The surface covered by this nanobody lay near the N-terminus of its target, a GINS subunit domain-containing protein from Thermoprotei. It comprised two helical stretches and the strands and loops between them, with leucines and aromatic rings set among charged side chains, many of them arginines.

The target sequence, possibly one domain of the protein, was: MVLPLEAYLRLVKARRLMGSVRVLALRDLGRLPVDREWIEVRRGDEVSLPLWLALELSRRGYVELREGGLRDAELHRYHLLERGSKGGKLAEVREDVYLVAGLALGRLYREGSGESLVRADRMRSVLANLLDMRLGKLVNAVVSVGDRQPSEVTSVLEEMLLFKFLRRALEAWRSSVLGYAELWSR

The starting nanobody was: QVQLVESGGGLVQAGGSLRLSCTASGYIFPIDVMAWYRQAPGKERELVAAITSRGLIAYADSVKGRFTISRDNTKNTVSLQMDSLKPEDTAVYYCNAMIFDDDNPRVSTFWGQGTQVTVSS

Predicted starting complex, target first:
Amino acid sequence: MVLPLEAYLRLVKARRLMGSVRVLALRDLGRLPVDREWIEVRRGDEVSLPLWLALELSRRGYVELREGGLRDAELHRYHLLERGSKGGKLAEVREDVYLVAGLALGRLYREGSGESLVRADRMRSVLANLLDMRLGKLVNAVVSVGDRQPSEVTSVLEEMLLFKFLRRALEAWRSSVLGYAELWSR
Amino acid sequence: QVQLVESGGGLVQAGGSLRLSCTASGYIFPIDVMAWYRQAPGKERELVAAITSRGLIAYADSVKGRFTISRDNTKNTVSLQMDSLKPEDTAVYYCNAMIFDDDNPRVSTFWGQGTQVTVSS
């Protein structure tokens, strides 16, 4: 069964939301059923929670995320590595780079101060440049001759999905346009 | 107070499908988190899927791609569509709800009584 790309990307998002993040409890939460465990969480405790729960608790003021975002320096390093990568090869980045970039931007927008919004604008600009470079390289890898596996091109799951989807579309397109020769058959 | 009623369990052949449903009564606002847990004989209760009132969704790796969670915020109903069922999915399935009430300093957690799902080989 072949689903739309968006449906597969929603499944990737669901997988990423199962990942752990460290939080600081801002209030007594009581006992929480976290996967196979019950944990007692009291104000001041630092605990690990799945990201889906941590985000909801954070929005309601129950916890503060202690980690879970891409640092400015880390993003700038990725940008430099991508510009310097030879032969159209995608630079190595965190496999969860888009998640952690989004978390960093989201936190800055929630803070909402003038300083935080300026930082968010700068971060978004660098991220957009990084994304554009990586997208160009990914597309070139798709059109190249060969049977490279998505995992040989990128470690980022969202990019592996895009690679698979684009390759399938290009194969179908090529088959169609080259198949006009068969109109003279029978 | 808040009460959760599950339905939709039963016996099904491997490869089959079931749809579980759970309705929360006694709370007029959208419940912050609704989830499905399961407990197989001799095993610990484990998360299967969770969905928040904003639509964030998480799945356990063991069910990803086969199970789909959804909710109706106006009725506080959560559903679990279970496709491609395996004997390993046999368990009692429990509905879970969490409420983050501003007037209550603690997270309120509620459980249903459970519904049996049995997948025969």
């Amino acid at each position: 069964m072949v689903l739309p790309l968006e449906a597969y990307l929603r499944l990737v998002k669901a997988r990423r939301l199962m990942g752990s993040v460290r939080v600081l409890a801002l209030r007594d939460l009581g006992r929480l059923p976290v996967d196979r465990e019950w944990i007692e969480v009291r104000r001041g405790d630092e605990v690990s929670l799945p990201l889906w729960l941590a985000l909801e608790l954070s929005r309601r003021g129950y916890v503060e995320l202690r980690e879970g975002g891409l640092r400015d320096a880390e993003l700038h390093r990725y940008h430099l590595l991508e510009r310097g990568s030879k032969g159209g090869k995608l630079a190595e980045v965190r496999e969860d780079v888009y998640l952690v970039a989004g978390l960093a931007l989201g936190r800055l927008y929630r803070e909402g101060s003038g300083e935080s919004l300026v930082r968010a604008d700068r971060m978004r600009s660098v991220l957009a440049n990084l994304l554009d470079m990586r997208l160009g390289k990914l597309v070139n890898a798709v059109v190249s001759v060969g049977d490279r596996q998505p995992s040989e091109v990128t470690s980022v799951l969202e990019e592996m999905l895009l690679f698979k989807f684009l390759r399938r579309a290009l194969e179908a397109w090529r088959s169609s346009v080259l198949g006009y020769a068969e109109l003279w058959s029978r | 107070q808040v009460q959760l009623v599950e339905s939709g369990g039963g016996l099904v052949q491997a490869g089959g499908s079931l749809r579980l449903s759970c309705t929360a009564s006694g709370y007029i606002f959208p419940i912050d988190v609704m989830a499905w847990y399961r407990q197989a004989p001799g095993k610990e209760r484990e998360l299967v899927a969770a969905i928040t009132s904003r639509g964030l969704i998480a799945y356990a790796d063991s069910v990803k791609g086969r199970f789909t969670i959804s909710r109706d915020n106006t009725k506080n109903t959560v559903s679990l569509q279970m496709d491609s069922l395996k004997p390993e999915d046999t368990a009692v399935y429990y509905c879970n709800a969490m409420i983050f009430d501003d007037d209550n300093p603690r997270v309120s957690t509620f459980w249903g009584q459970g519904t049996q799902v049995t997948v025969s080989s």

All structures and outcomes here were computed, and none was measured in an experiment. Residues are numbered sequentially along each chain, without an antibody numbering scheme. Every mutation was made in the binder and compared with the reference, the best design up to that step.

For the Val107Tyr variant, the predicted affinity declined sharply. In the starting design, this CDR3 valine rested against Leu29, Leu32 and Tyr62 of the target. With tyrosine, the complex could no longer be modelled reliably, so there were no new contacts to inspect. The likely reading was that a hydrophobic niche suited to valine had no room for a phenol ring.

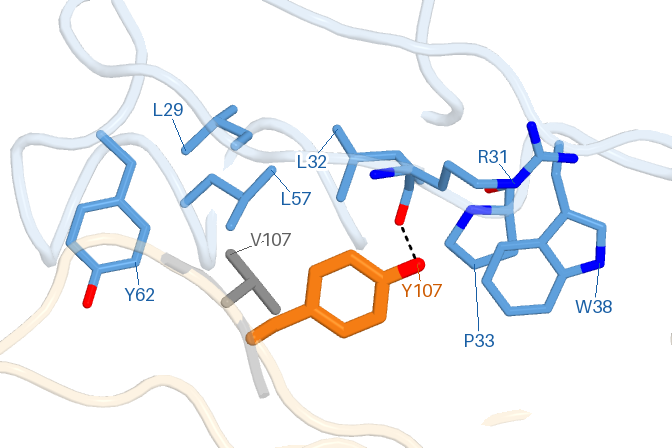
Val107Tyr near target Leu29, Leu32 and Tyr62, with the old side chain in gray, the new one in orange and target residues in blue. The close-ups each come from a single predicted structure, whose polar contacts are dashed; the text follows the consensus of the predictions, so the two can differ.

Introducing Ala58Phe into the binder greatly lowered its predicted affinity. The alanine, in CDR2, lay against the target's Met18 and Trp52, and the variant had no dependable docked structure. Phenylalanine is chemically compatible with such neighbours, but where a methyl group already reaches them, a ring probably pushes the two surfaces apart.

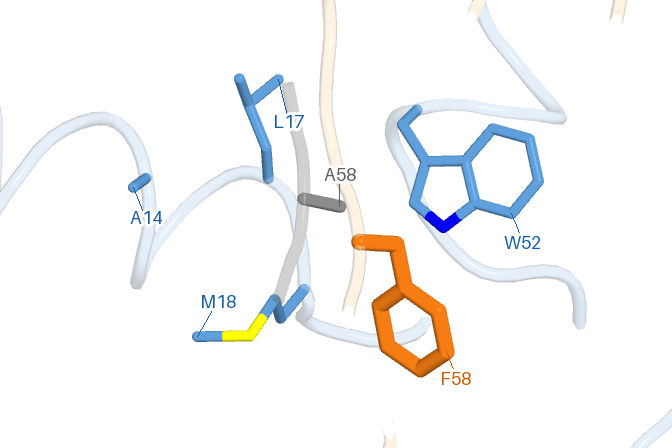
Ala58Phe beside target Ala14, Leu17, Met18 and Trp52.

Thr52His/Arg54Asn gave a much worse binder in the prediction. In CDR2, Thr52 had leaned on the target's Glu56, while Arg54 formed a salt bridge with that glutamate and lay against the like-charged target Arg59. The double mutant could not be placed with any certainty. Histidine added bulk and asparagine gave up the salt bridge, and this step could not separate their effects.

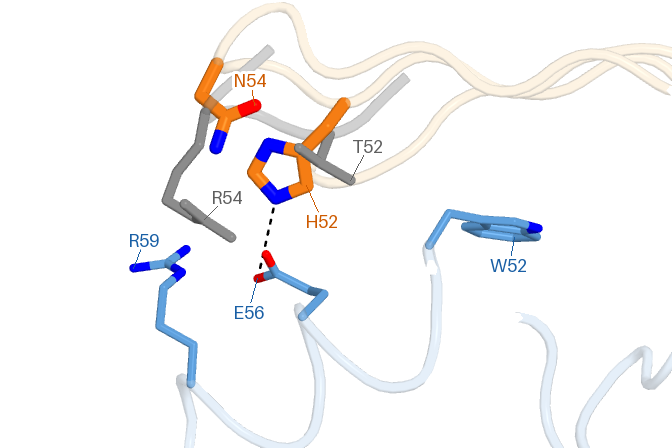
Thr52His/Arg54Asn with target Trp52, Glu56 and Arg59.

With the starting design still the baseline, Arg106Tyr/Thr109Val raised the predicted affinity. Both original CDR3 residues had only grazed the target, Arg106 at Asp28, Gly30 and Tyr62, and Thr109 at Arg31 and Pro33. The new tyrosine lay along target Asp28, Leu29 and Gly30, and the valine settled on Pro33. Nearby, the binder's hydrogen bonding to target Tyr62 shifted from Asn104 to Asp102, and Asn104 bonded to target Arg27 instead. A flat ring against a strand and a methyl in place of a hydroxyl beside proline were both plausible gains, though neither could be credited alone. The double mutant became the reference.

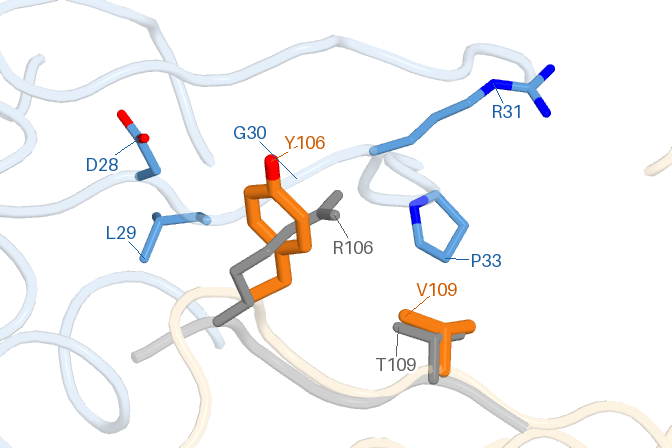
Arg106Tyr/Thr109Val along target Asp28, Leu29, Gly30, Arg31 and Pro33.

Upon Arg54Ser, the complex was predicted to form more readily. The arginine's salt bridge to target Glu56 had come with a positive charge close to target Arg59. Serine hydrogen bonded to Glu56 and still touched Arg59, while the binder's Ser53 gained a hydrogen bond to the glutamate and its Thr52 came against target Trp52. Small hydroxyl side chains apparently satisfied the carboxylate without the repulsion. Ser54 was carried forward.

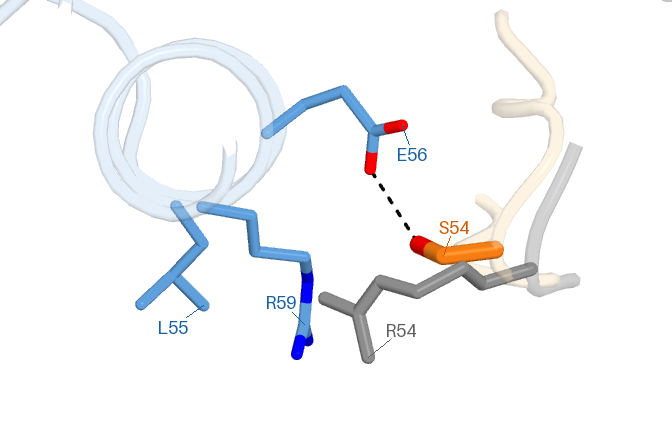
Arg54Ser facing target Leu55, Glu56 and Arg59.

For the Val107Asn variant, the computed affinity fell. In the reference, Val107 contacted target Leu29, Leu32 and Tyr62 and made a main-chain hydrogen bond with Leu29. Asparagine held no persistent contact with the target at all. It is close to valine in size, so its polar amide was the likely problem among the leucines. Taken with the tyrosine result, this suggested a site for a compact, nonpolar side chain.

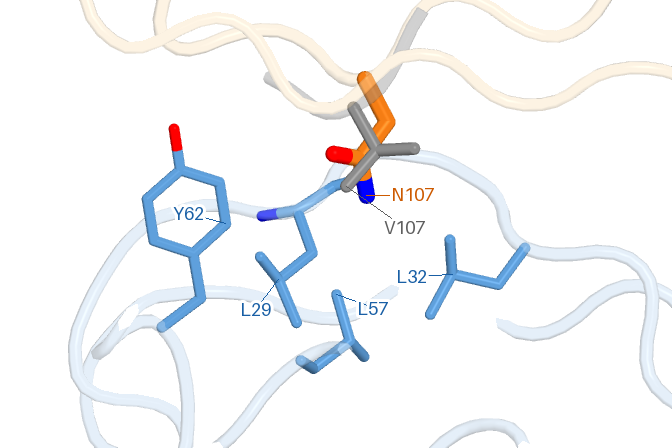
Val107Asn among target Leu29, Leu32, Leu57 and Tyr62.

Introducing Val33Ser raised the binder's predicted affinity. This CDR1 valine had sat against the target's Trp52, which serine only brushed, so the local contacts did not explain the gain. Further away, binder Tyr59 reached target Leu11 and made a main-chain hydrogen bond with Ala14, and binder Asn104 hydrogen bonded to target Asp28, although binder Tyr37 lost its packing against Pro33. The smaller residue may have let the whole nanobody seat itself better. This variant became the reference.

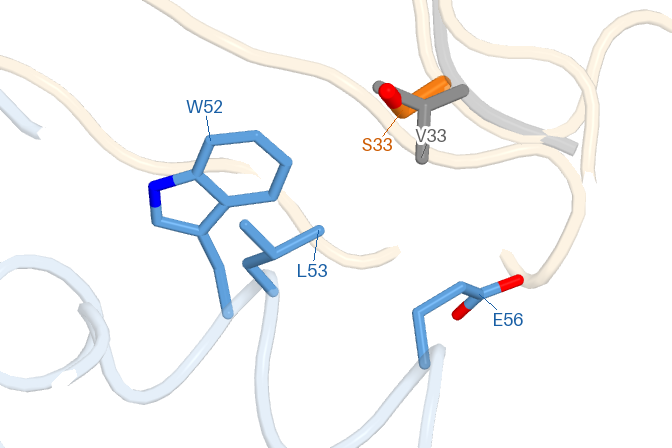
Val33Ser next to target Trp52, Leu53 and Glu56.

Ser33Lys/Ser54Tyr made a far worse binder by prediction. Ser33 had been just within reach of target Trp52, and Ser54 had hydrogen bonded to target Glu56 while touching Arg59. No trustworthy arrangement of the complex emerged. Both mutations put large side chains against the same helix, so crowding was plausible, but either could have been responsible.

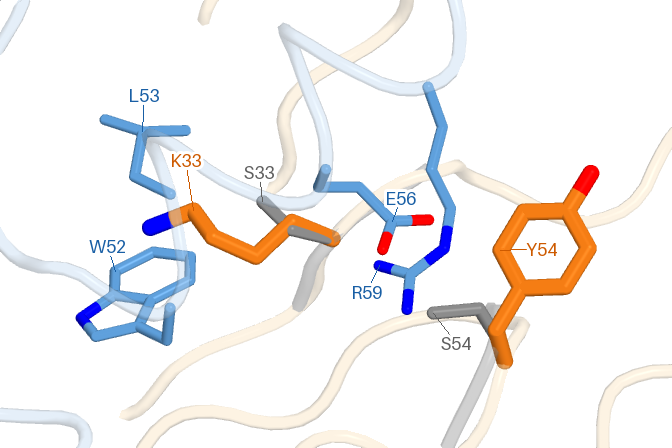
Ser33Lys/Ser54Tyr laid onto the earlier design's pose, near target Trp52, Leu53, Glu56 and Arg59.

Relative to the reference, Phe100Tyr lowered the predicted affinity. This CDR3 ring lay among Glu56, Leu57, Arg60 and Tyr62 of the target, with its backbone hydrogen bonded to Arg60, and tyrosine kept all of that. Elsewhere, the hydrogen bonds from binder Ser53 to target Glu56 and from binder Asn104 to target Asp28 disappeared, as did the contact of binder Met98 with target Leu53. Binder residues 106 and 107 gained some packing. The added hydroxyl may have been awkward to bury, shifting the loops around it.

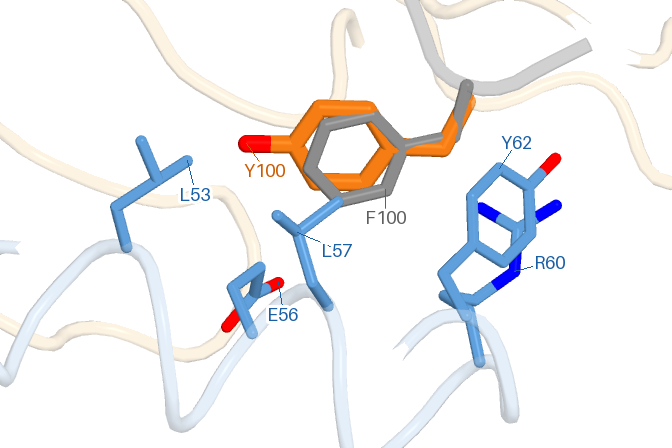
Phe100Tyr with target Leu53, Glu56, Leu57, Arg60 and Tyr62.

Upon Phe100Val, the modelled complex formed far less readily, and the binder had no well-defined position on the target. Valine is nonpolar but short and branched at the beta carbon, and it probably could not span the space that the ring had filled between the target's helix and Tyr62.

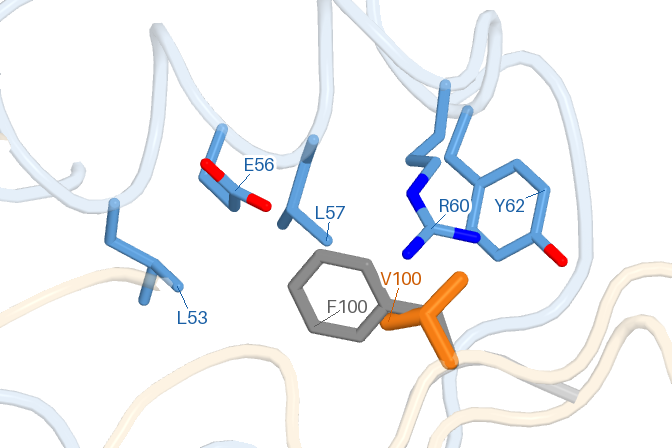
Phe100Val in the site lined by target Glu56, Leu57, Arg60 and Tyr62.

For the Phe100Leu variant, the predicted affinity dropped steeply. Leucine retained the contacts with target Leu57, Arg60 and Tyr62 and the backbone hydrogen bond, but no longer reached Glu56. Binder Thr52 also lost its hydrogen bond to Glu56, and binder Asn104 came away from target Asp28, while residues 106 and 107 again gained packing. The penalty was larger than these changes would suggest, and I inferred that the size and flat face of the ring mattered beyond hydrophobicity alone.

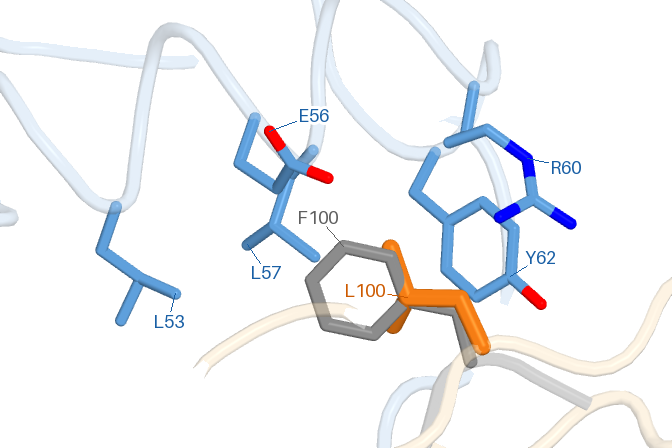
Phe100Leu beside target Glu56, Leu57, Arg60 and Tyr62.

Introducing Leu56Tyr/Val107Ile left the predicted affinity about where it was. In CDR2, Leu56 had touched target Leu17, Trp52 and Leu55, and tyrosine gave up Leu17 while reaching Glu56 and Arg59. Ile107 kept the valine's contacts with target Leu29 and Leu32, including the main-chain hydrogen bond, and added Tyr62. Among other shifts, binder Ser54 gained a hydrogen bond to target Arg59, and binder Asn104 lost its hold on Asp28. Either both mutations were tolerated or their effects cancelled, and neither was kept.

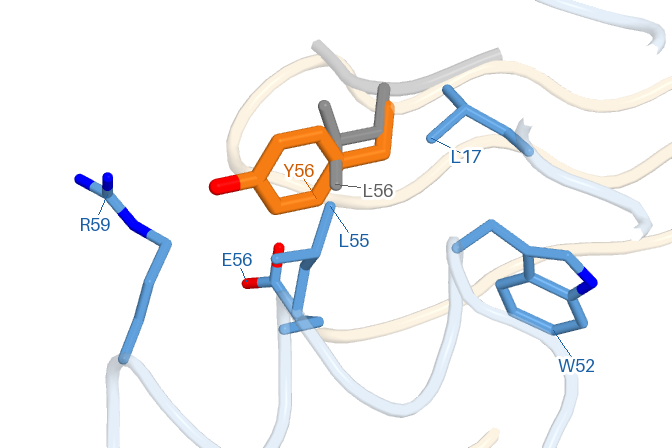
Leu56Tyr with target Leu17, Trp52, Leu55, Glu56 and Arg59.

Tyr59Leu brought essentially no change in predicted binding. Leucine lost this CDR2 tyrosine's contact with target Leu11 but preserved both the packing and the main-chain hydrogen bond at Ala14, and binder Asp61 came against target Arg15. The ring therefore seemed dispensable, perhaps because the backbone did much of the work here. The reference kept its tyrosine.

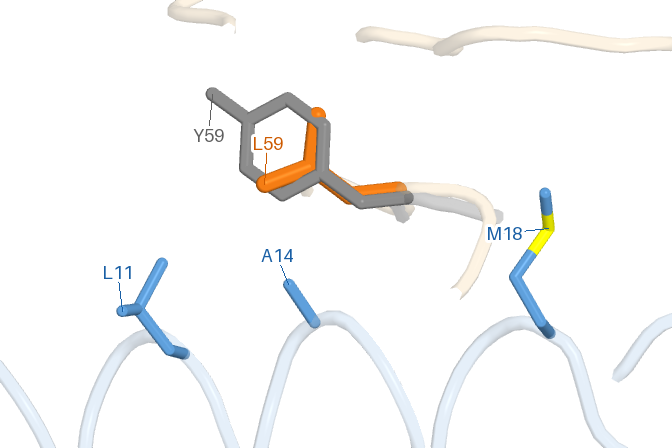
Tyr59Leu near target Leu11, Ala14 and Met18.

Against the same baseline, Ser33Ile lowered the computed affinity. Isoleucine pressed on target Trp52 and Glu56, where serine had made only a glancing contact with the tryptophan. In exchange, binder Thr52 left target Trp52, binder Met98 left target Leu53, and binder Tyr59 lost its main-chain bond to Ala14, despite some gains at binder residues 104 and 106. That bond had also been absent with valine at position 33, consistent with a branched side chain propping the nanobody away from its best fit.

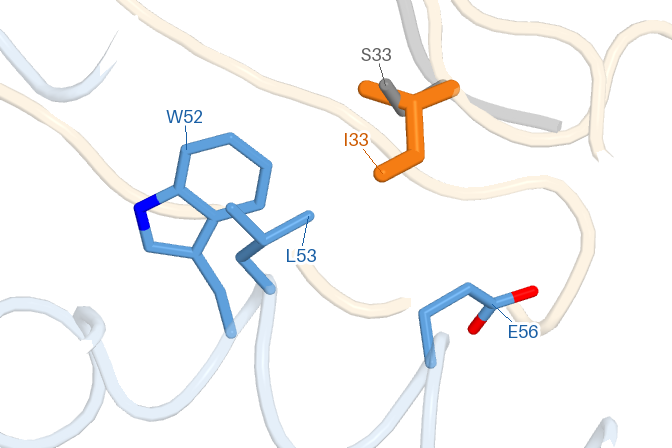
Ser33Ile facing target Trp52, Leu53 and Glu56.

Upon Phe100Ser, the complex was predicted to form much less readily, and no credible binding geometry was found. Serine presumably left empty the space between target Glu56, Leu57, Arg60 and Tyr62. Every replacement here had fared worse than phenylalanine, and only the aromatic one had avoided a large loss.

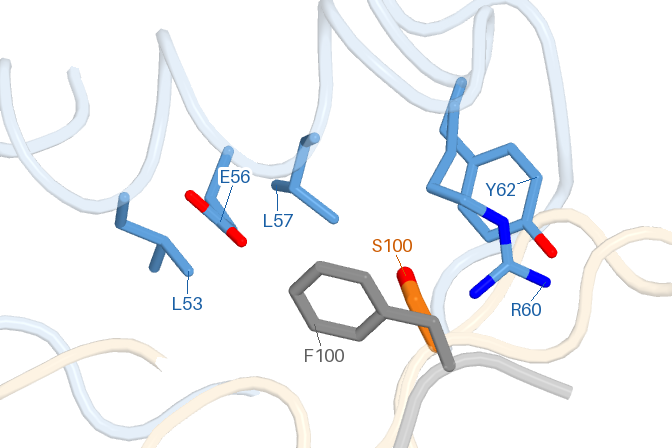
Phe100Ser laid onto the earlier design's pose, with target Glu56, Leu57, Arg60 and Tyr62.

For the Thr52Tyr variant, the predicted affinity declined severely. The binder's threonine had fitted against target Trp52 and Glu56 and hydrogen bonded to the glutamate, whereas the tyrosine variant could not be docked convincingly. A ring was probably too large for this close approach, which would also fit the earlier double mutant containing His52.

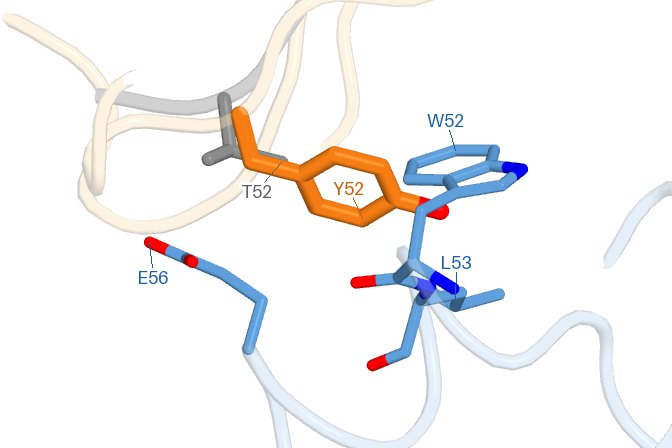
Thr52Tyr laid onto the earlier design's pose, beside target Trp52, Leu53 and Glu56.

The best design overall carried Val33Ser/Arg54Ser/Arg106Tyr/Thr109Val. It was predicted to bind far better than the starting nanobody, and its interface was modelled with confidence.

Its sequence was: QVQLVESGGGLVQAGGSLRLSCTASGYIFPIDSMAWYRQAPGKERELVAAITSSGLIAYADSVKGRFTISRDNTKNTVSLQMDSLKPEDTAVYYCNAMIFDDDNPYVSVFWGQGTQVTVSS

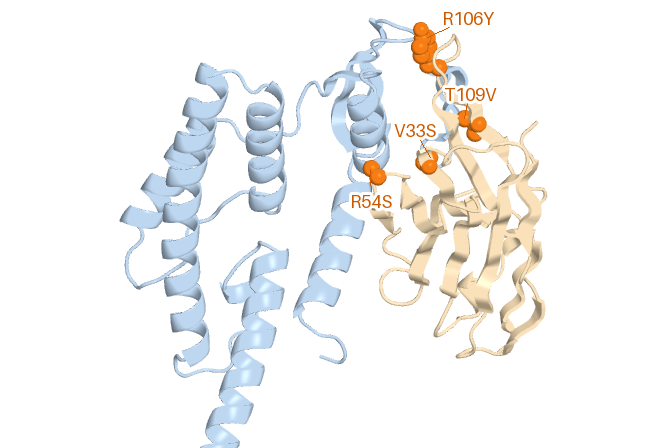
The whole final complex, with the target in pale blue, the binder in pale orange and the side chains that differ from the start as orange spheres.

The predictions favored a binder that filled the target's hydrophobic sites closely while staying small against the helix bearing Trp52 and Glu56. In CDR3, that meant phenylalanine at 100, against target Leu57, Arg60 and Tyr62, and a compact aliphatic residue at 107, against Leu29 and Leu32. Tyr106 and Val109, favored as a pair, extended the packing along target Arg27, Asp28 and Pro33. In CDR1 and CDR2, the preference was for serine at 33, threonine at 52 and serine at 54, the last two hydrogen bonding to Glu56, and for alanine at 58 against target Met18 and Trp52. Position 59 accepted leucine, and position 56 accepted tyrosine, at least alongside Ile107. Salt bridges from binder Asp32, Glu46 and Asp61 to target Arg60, Arg36 and Arg15 completed the modelled interface but went untested.

The changes to avoid, by these predictions, were rings at binder positions 52, 58 and 107, a polar residue at 107, branched hydrophobic residues at 33, arginine at 54 beside the target's Arg59, and any loss of the aromatic ring at 100.